# Reading the interface between a minibinder and SecB

The target is SecB from Burkholderiales, a chaperone that keeps proteins unfolded on their way to export. The site covers the edge and face of a β-sheet, a loop between its strands, and a neighboring helical stretch. The binder has 68 residues, with a short N-terminal strand, a loop and two helices.

Target sequence: MQPSPLQLLQCCFESVNVVAVPDFDNSQRDSSFVFNPTGMEMSSETAVQDLGGDKEWCDYAIRLVVGFEPKQPNATPYRGQLALQGMVRMHGAKTLLERKQLAVVNGVSLMYGVARDMVCTLTSRGVHGQMLLPTLNFRSLAESVALDDAQAPPAAELKDKPKPAAKARKKTKT

Starting binder: NERFWIFSKSPSPRWRELRERLRELSRRRREARNAGDEELFDRLLRELWRVVRQLFRELEGFRFRRRR

In silico complex, binder last:
Amino acid sequence: MQPSPLQLLQCCFESVNVVAVPDFDNSQRDSSFVFNPTGMEMSSETAVQDLGGDKEWCDYAIRLVVGFEPKQPNATPYRGQLALQGMVRMHGAKTLLERKQLAVVNGVSLMYGVARDMVCTLTSRGVHGQMLLPTLNFRSLAESVALDDAQAPPAAELKDKPKPAAKARKKTKT
Amino acid sequence: NERFWIFSKSPSPRWRELRERLRELSRRRREARNAGDEELFDRLLRELWRVVRQLFRELEGFRFRRRR
């Protein structure tokens, strides 16, 4: 088995806020299933900064903020927000843009997994029982990276095109 | 509800100062790699990390109550 071309070098919590919804009705929960949060609104914000590297790889700093709230009063057992700061190293890819897209999409997905685990752990002793946040598809961030790249001023730092490493991981489906 | 930021957008003097420092640190890091100075290369990554965390704080919207 080979390591991924993307490596998570740092992942820290900037802040963690999880609060039980006071009037949530636990009698509606099916203990045989993970929460299906149909009444939950998910939100996220991603900030990315290129930290440099060489022709074969680059480091990126990522800030991820994830929020979850009831769509209607008392519709979910918990509400809250988590902010994470991380760093990833991405090897390969055919272009500078693709390398950044892969780093952001997959890097945010890894960091969200850390956030999911924190919420799962914190709520394991919560008054309404354990809650597992849904998995999320971050593929849309690839488009966001591309749009931001198209609007950037003429690049001063990206004079050379990167060459893909001899072995590069493919993009995720989505 | 998703929002995305790349640090190309803020015109503030503080933002520009931090961006210039990032550029300088990135240059020094490339030079350290070319010189084979692995210790300096790693130390400069730590400094880059410290500066970018300040940049995150300067970005409006780091504190989420917003969507799109």

Every structure and every change in binding here is computed by a model, not measured. Mutations are always in the binder, and each mutant is made from and compared with the incumbent, the best design so far.

## The helices and the N-terminal segment

What happens when R29F, F56N and F62N arrive together? The mutant ranks worse, and the model cannot place it reliably. In the starting binder, Arg29 of helix 1 forms a salt bridge with target Asp59, and Phe56 of helix 2 lies against target Ala47, Ala61, Ile62, Arg63 and Gln85. Binder Phe62 has no steady partner. Losing either the charge pair or the aromatic cover could explain the result.

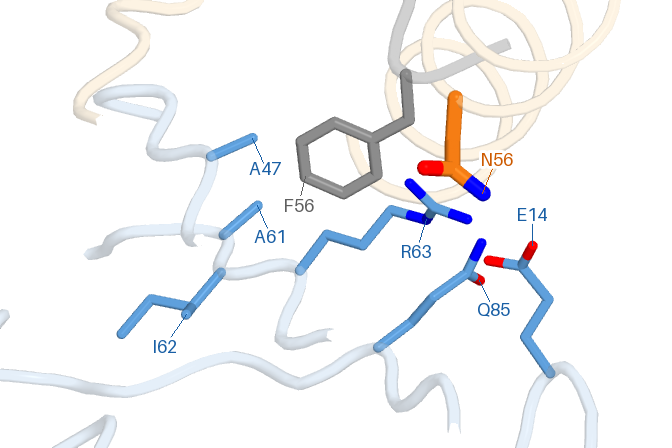
F56N near target Ala47, Ala61, Arg63 and Gln85, with the old side chain gray, the new one orange and target residues blue. These views use one predicted model apiece and draw its polar contacts as dashes; the description keeps to bonds found in a majority of the models.

How about W5H, R33N and L48Y? The calculation strongly disfavors them and yields no trustworthy pose. Beforehand, the binder's loop residue Trp5 rests on target Ala47, its Arg33 pairs with target Asp54, and its Leu48 touches target Leu51. A smaller ring, a lost charge and added bulk are all suspects.

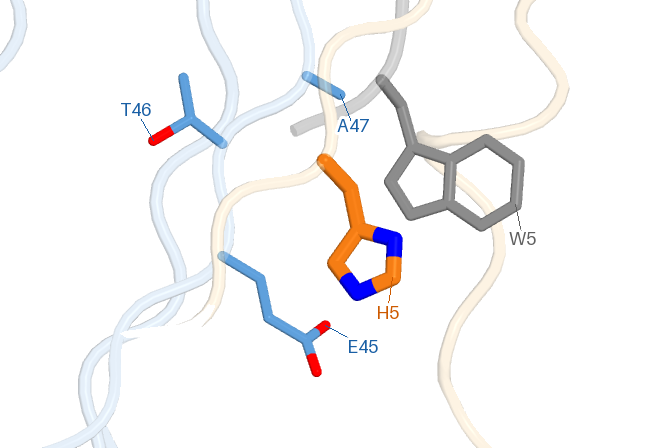
W5H beside target Glu45, Thr46 and Ala47.

And F4Y with R29L and R33N? This mutant comes out far behind in the prediction, its placement uncertain. The binder's strand residue Phe4 sits among target Thr46, Val48, Leu141, Ser144 and Val145, a largely nonpolar setting that may not suit a hydroxyl. But helix 1 also loses its salt-bridging arginines, so we cannot single out the tyrosine.

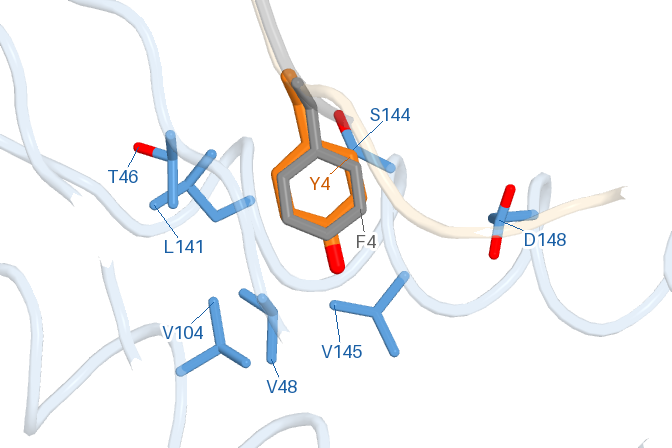
F4Y among target Thr46, Val48, Leu141 and Val145.

## The face and edge of the sheet

What does L55Q do in helix 2? The modelled interaction gets stronger, and this mutant becomes the incumbent. Leucine only grazes target Gln49, whereas glutamine lies against it and forms a hydrogen bond. Giving an amide a polar partner is the likely benefit.

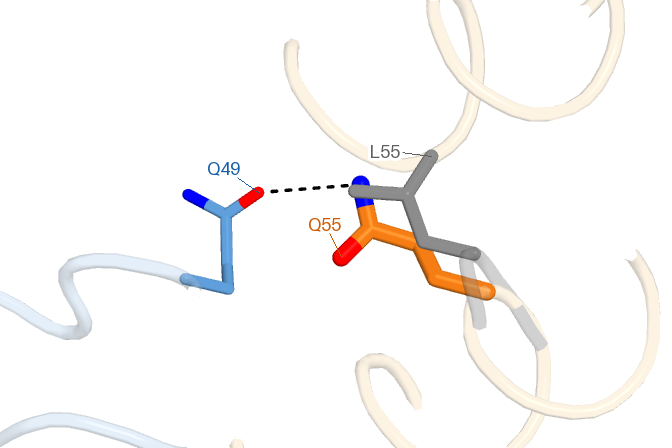
L55Q beside target Gln49.

Does shortening a side chain on the strand, with E2D, matter? The ranking hardly moves, so the incumbent stays. Glutamate leans on target Leu141, while aspartate hydrogen-bonds to target Ser44, apparently an even trade.

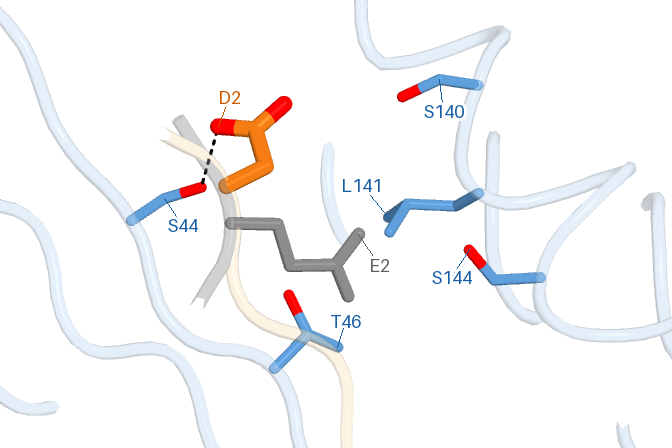
E2D near target Ser44, Ser140 and Leu141.

What about R3N next door? It comes out level in the prediction and is not kept. The salt bridge to target Glu45 gives way to simple packing, while backbone hydrogen bonding extends from target Ser44 to Thr46. Strand pairing works through the main chain, which may explain the tolerance.

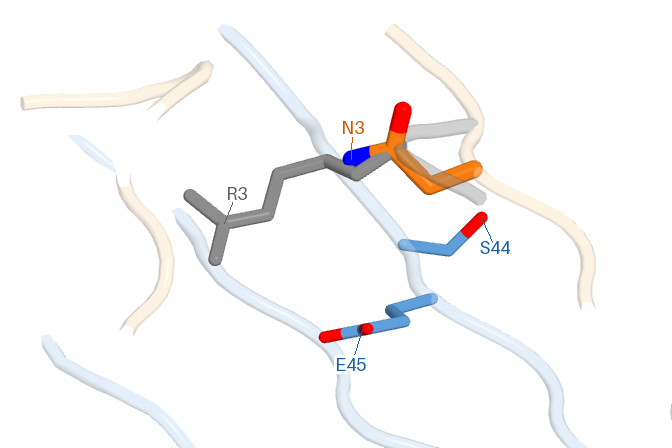
R3N beside target Ser44 and Glu45.

## Along the binder's helices

Where do R29Y, F41L and F64T leave us? The mutant ranks far worse, with no dependable pose. Binder Arg29 and Phe41 both touch target Trp57 in the incumbent, and the arginine pairs with target Asp59, while binder Phe64 only brushes target Gln81. Disturbing the patch around the tryptophan is a plausible cause.

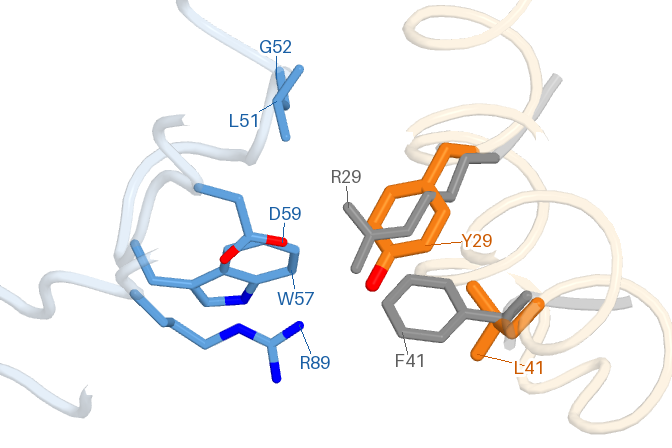
R29Y and F41L near target Trp57, Asp59 and Arg89.

How does helix 1 take R19Q and S26K? The pair is favored by the calculation and carried forward. Binder Gln19 hydrogen-bonds to target Gln49, where the incumbent's arginine has no steady contact. Binder Lys26 exchanges serine's hydrogen bond to the backbone of target Leu51 for one to that of Asp50, and lies along both residues. The binder's Leu45 and Leu48 also settle against target Leu51. Either mutation, or both, could be responsible.

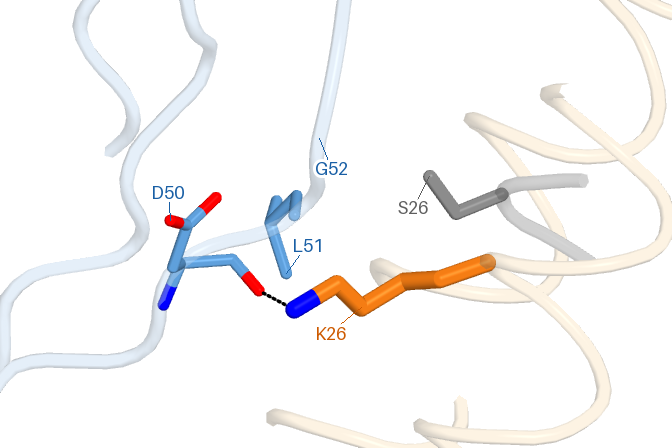
S26K beside target Asp50, Leu51 and Gly52.

What would you expect from L22N and V52L? The modelled interaction gets much weaker, and no clear pose emerges. Binder Leu22 and Val52, on different helices, both meet target Gln49, and the valine also touches target Ala61. Asparagine may remove useful packing, or leucine may crowd the sheet.

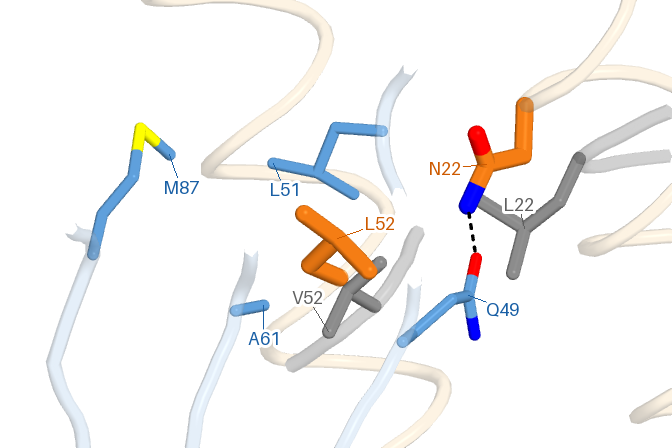
V52L and L22N near target Gln49, Leu51 and Ala61.

Do R23E, R33Q and F64A shift the balance? The prediction is essentially unchanged, and the incumbent stands. Binder position 23 loses only a glancing contact with target Leu158, and its Gln33 replaces the salt bridge to target Asp54 with a hydrogen bond. Alanine gives up the ring's packing on target Ser43, Ser44, Glu45 and Gln81. That packing may be dispensable, or offset by gains such as a salt bridge from binder Lys26 to target Asp50.

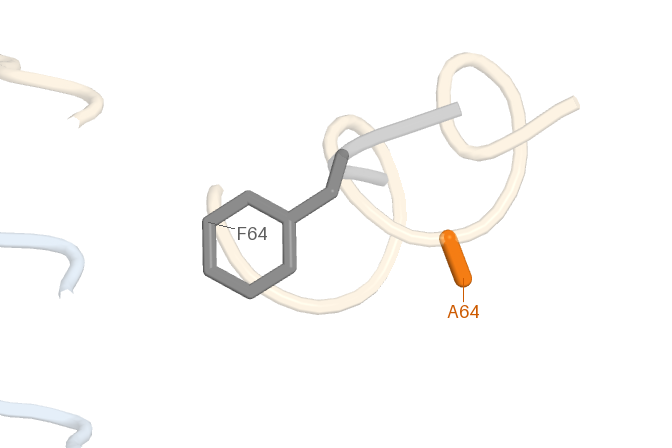
F64A, with no target residue close enough to be drawn.

## The binder's loop and the sheet-facing helices

What follows from I6F, F7M and R30K? The mutant comes out ahead in the prediction and takes over as incumbent. The pose shifts: binder Phe6 lies on target Leu147 and Asp148, where isoleucine touched target Val48. Binder Met7 replaces a barely engaged ring, contacting target Val48 and Asp148, with a backbone hydrogen bond to the latter. Binder Lys30 merely skims target Lys159. A closer fit of loop to target helix seems the likeliest reason, though no mutation is isolated.

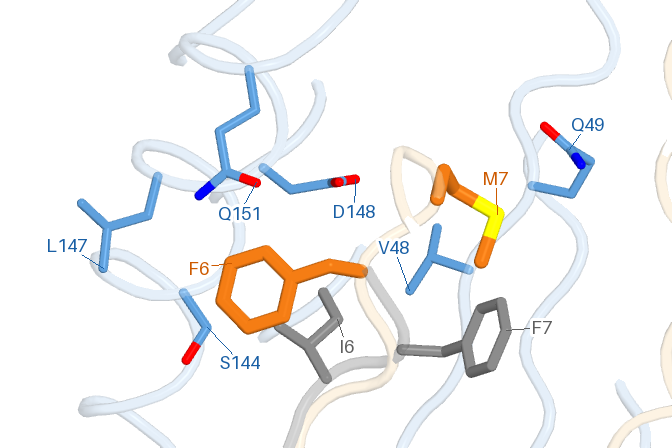
I6F and F7M near target Val48, Leu147 and Asp148.

How does helix 2 respond to L48R, V52R and E60D? They are computed to be highly unfavorable, leaving no reliable pose. Binder Leu48 and Val52 both contact target Leu51, so arginines would probably bury bulk and charge on a nonpolar patch. Shortening binder Glu60 might also strain its salt bridge with target Arg63.

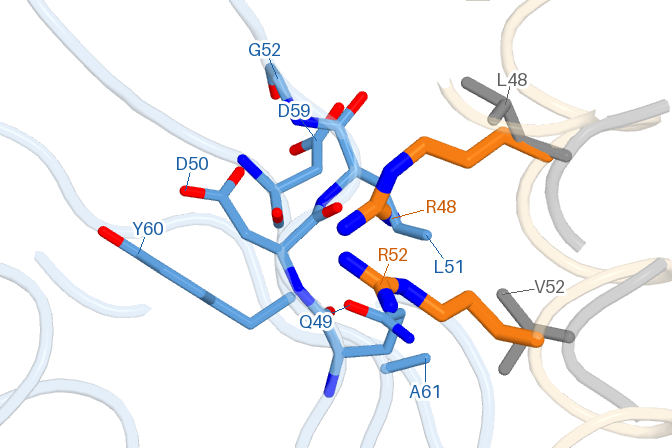
V52R and L48R near target Gln49, Leu51 and Ala61.

What of W5Y and S8E in the loop? The mutant ranks worse. Tyrosine keeps the backbone hydrogen bond to target Thr46 but loses tryptophan's contact with target Ala47. Glutamate loses serine's hydrogen bond and packing with target Gln151. Either loss could contribute.

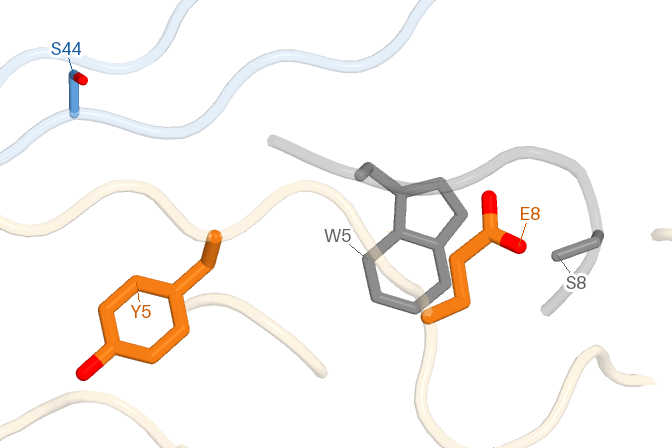
W5Y and S8E, with target Ser44.

Does N1S, at the tip of the chain, make a difference? The calculation is indifferent, so the mutation is dropped. Serine gives up contact with target Ser43 but still hydrogen-bonds to the backbone of target Met42 and Ser44, again suggesting that the main chain does the work.

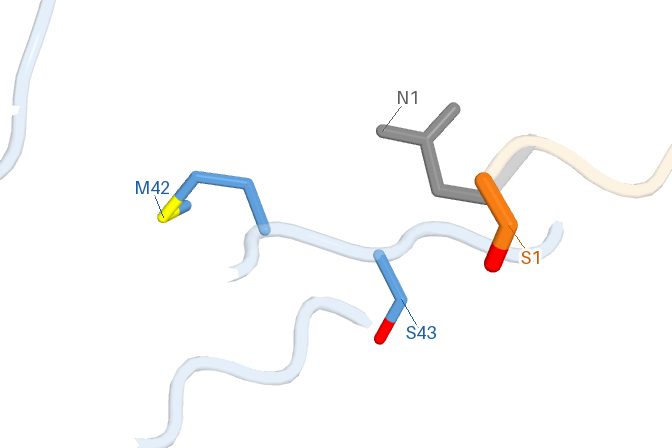
N1S beside target Met42 and Ser43.

And E31F, R53K and L59D in the helices? They rank about even with the incumbent, which stays. Binder position 31 has no steady contact either way, lysine meets target Gln85 as arginine does, and binder position 59 remains marginal. New salt bridges to target Glu45 and Asp50 may balance contacts lost by the binder's loop.

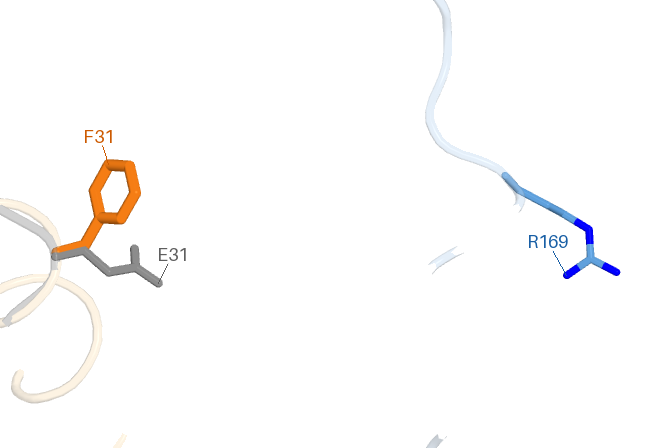
E31F, with target Arg169.

What does S8E do alone? The modelled interaction gets weaker. The hydrogen bond and packing with target Gln151 vanish again, and glutamate finds no steady partner, so a small polar group seems to fit better. This could account for the result with W5Y, whose own effect remains unknown.

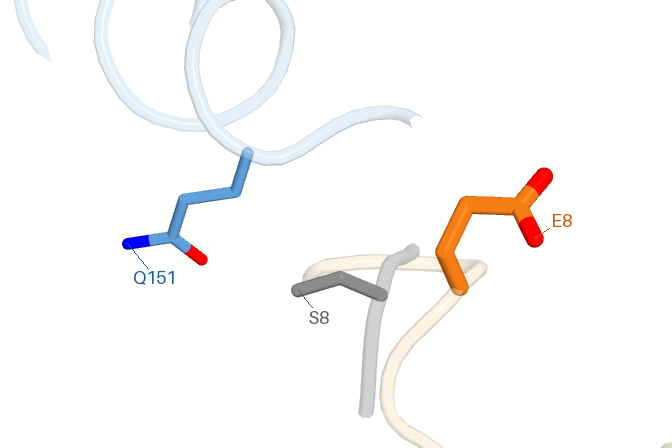
S8E near target Gln151.

And V52L by itself? It is strongly disfavored by the calculation, and the binder cannot be placed with confidence. Valine fits among target Gln49, Leu51 and Ala61. Leucine is also nonpolar, so its greater length and different branching are the probable trouble. L22N is therefore not needed to explain the earlier double mutant.

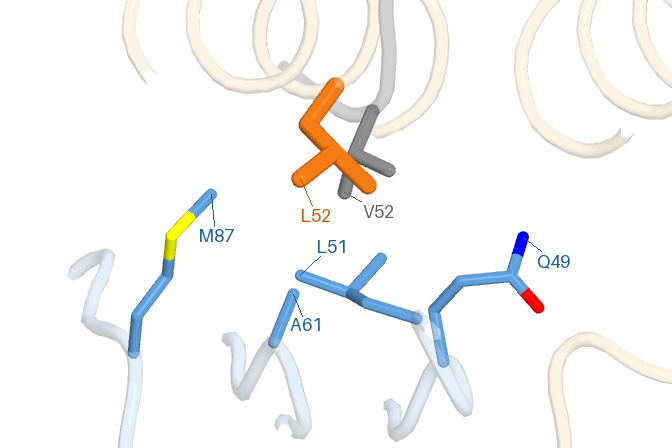
V52L among target Gln49, Leu51, Ala61 and Met87.

## The whole interface

The best design carries L55Q, then R19Q and S26K, then I6F, F7M and R30K. It ranks far better than the start, and its interface is predicted with confidence.

Final binder: NERFWFMSKSPSPRWRELQERLRELKRRRKEARNAGDEELFDRLLRELWRVVRQQFRELEGFRFRRRR

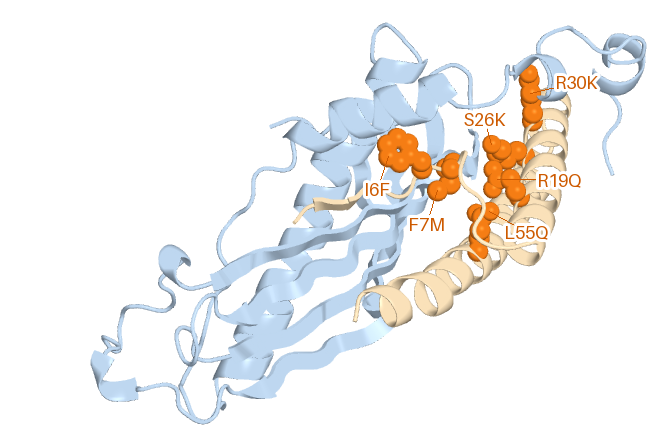
The final complex, with the target pale blue, the binder pale orange and side chains that differ from the start as orange spheres.

So what does SecB want from a binder? The predictions favor a strand paired with the backbone of target Ser44 and Thr46, with some freedom in the side chains at binder positions 1 to 3. Beside the target's helix, they favor nonpolar Phe4, Phe6 and Met7 in the binder, followed by a small, polar Ser8 for target Gln151.

On the sheet, the favored binder covers target Leu51, Ala61 and Met87 with its own Leu45, Leu48, Trp49, Phe56 and a compact Val52. Polar partners surround this patch: binder Gln19 and Gln55 for target Gln49, binder Lys26 for the backbone of target Asp50, and binder Arg29 and Arg33 for target Asp59 and Asp54.

The predictions argue most clearly against leucine at binder position 52 and glutamate at position 8. Replacing binder Phe4, Arg29, Phe41, Leu48 or Phe56 also looks risky, though that evidence comes only from combined mutations.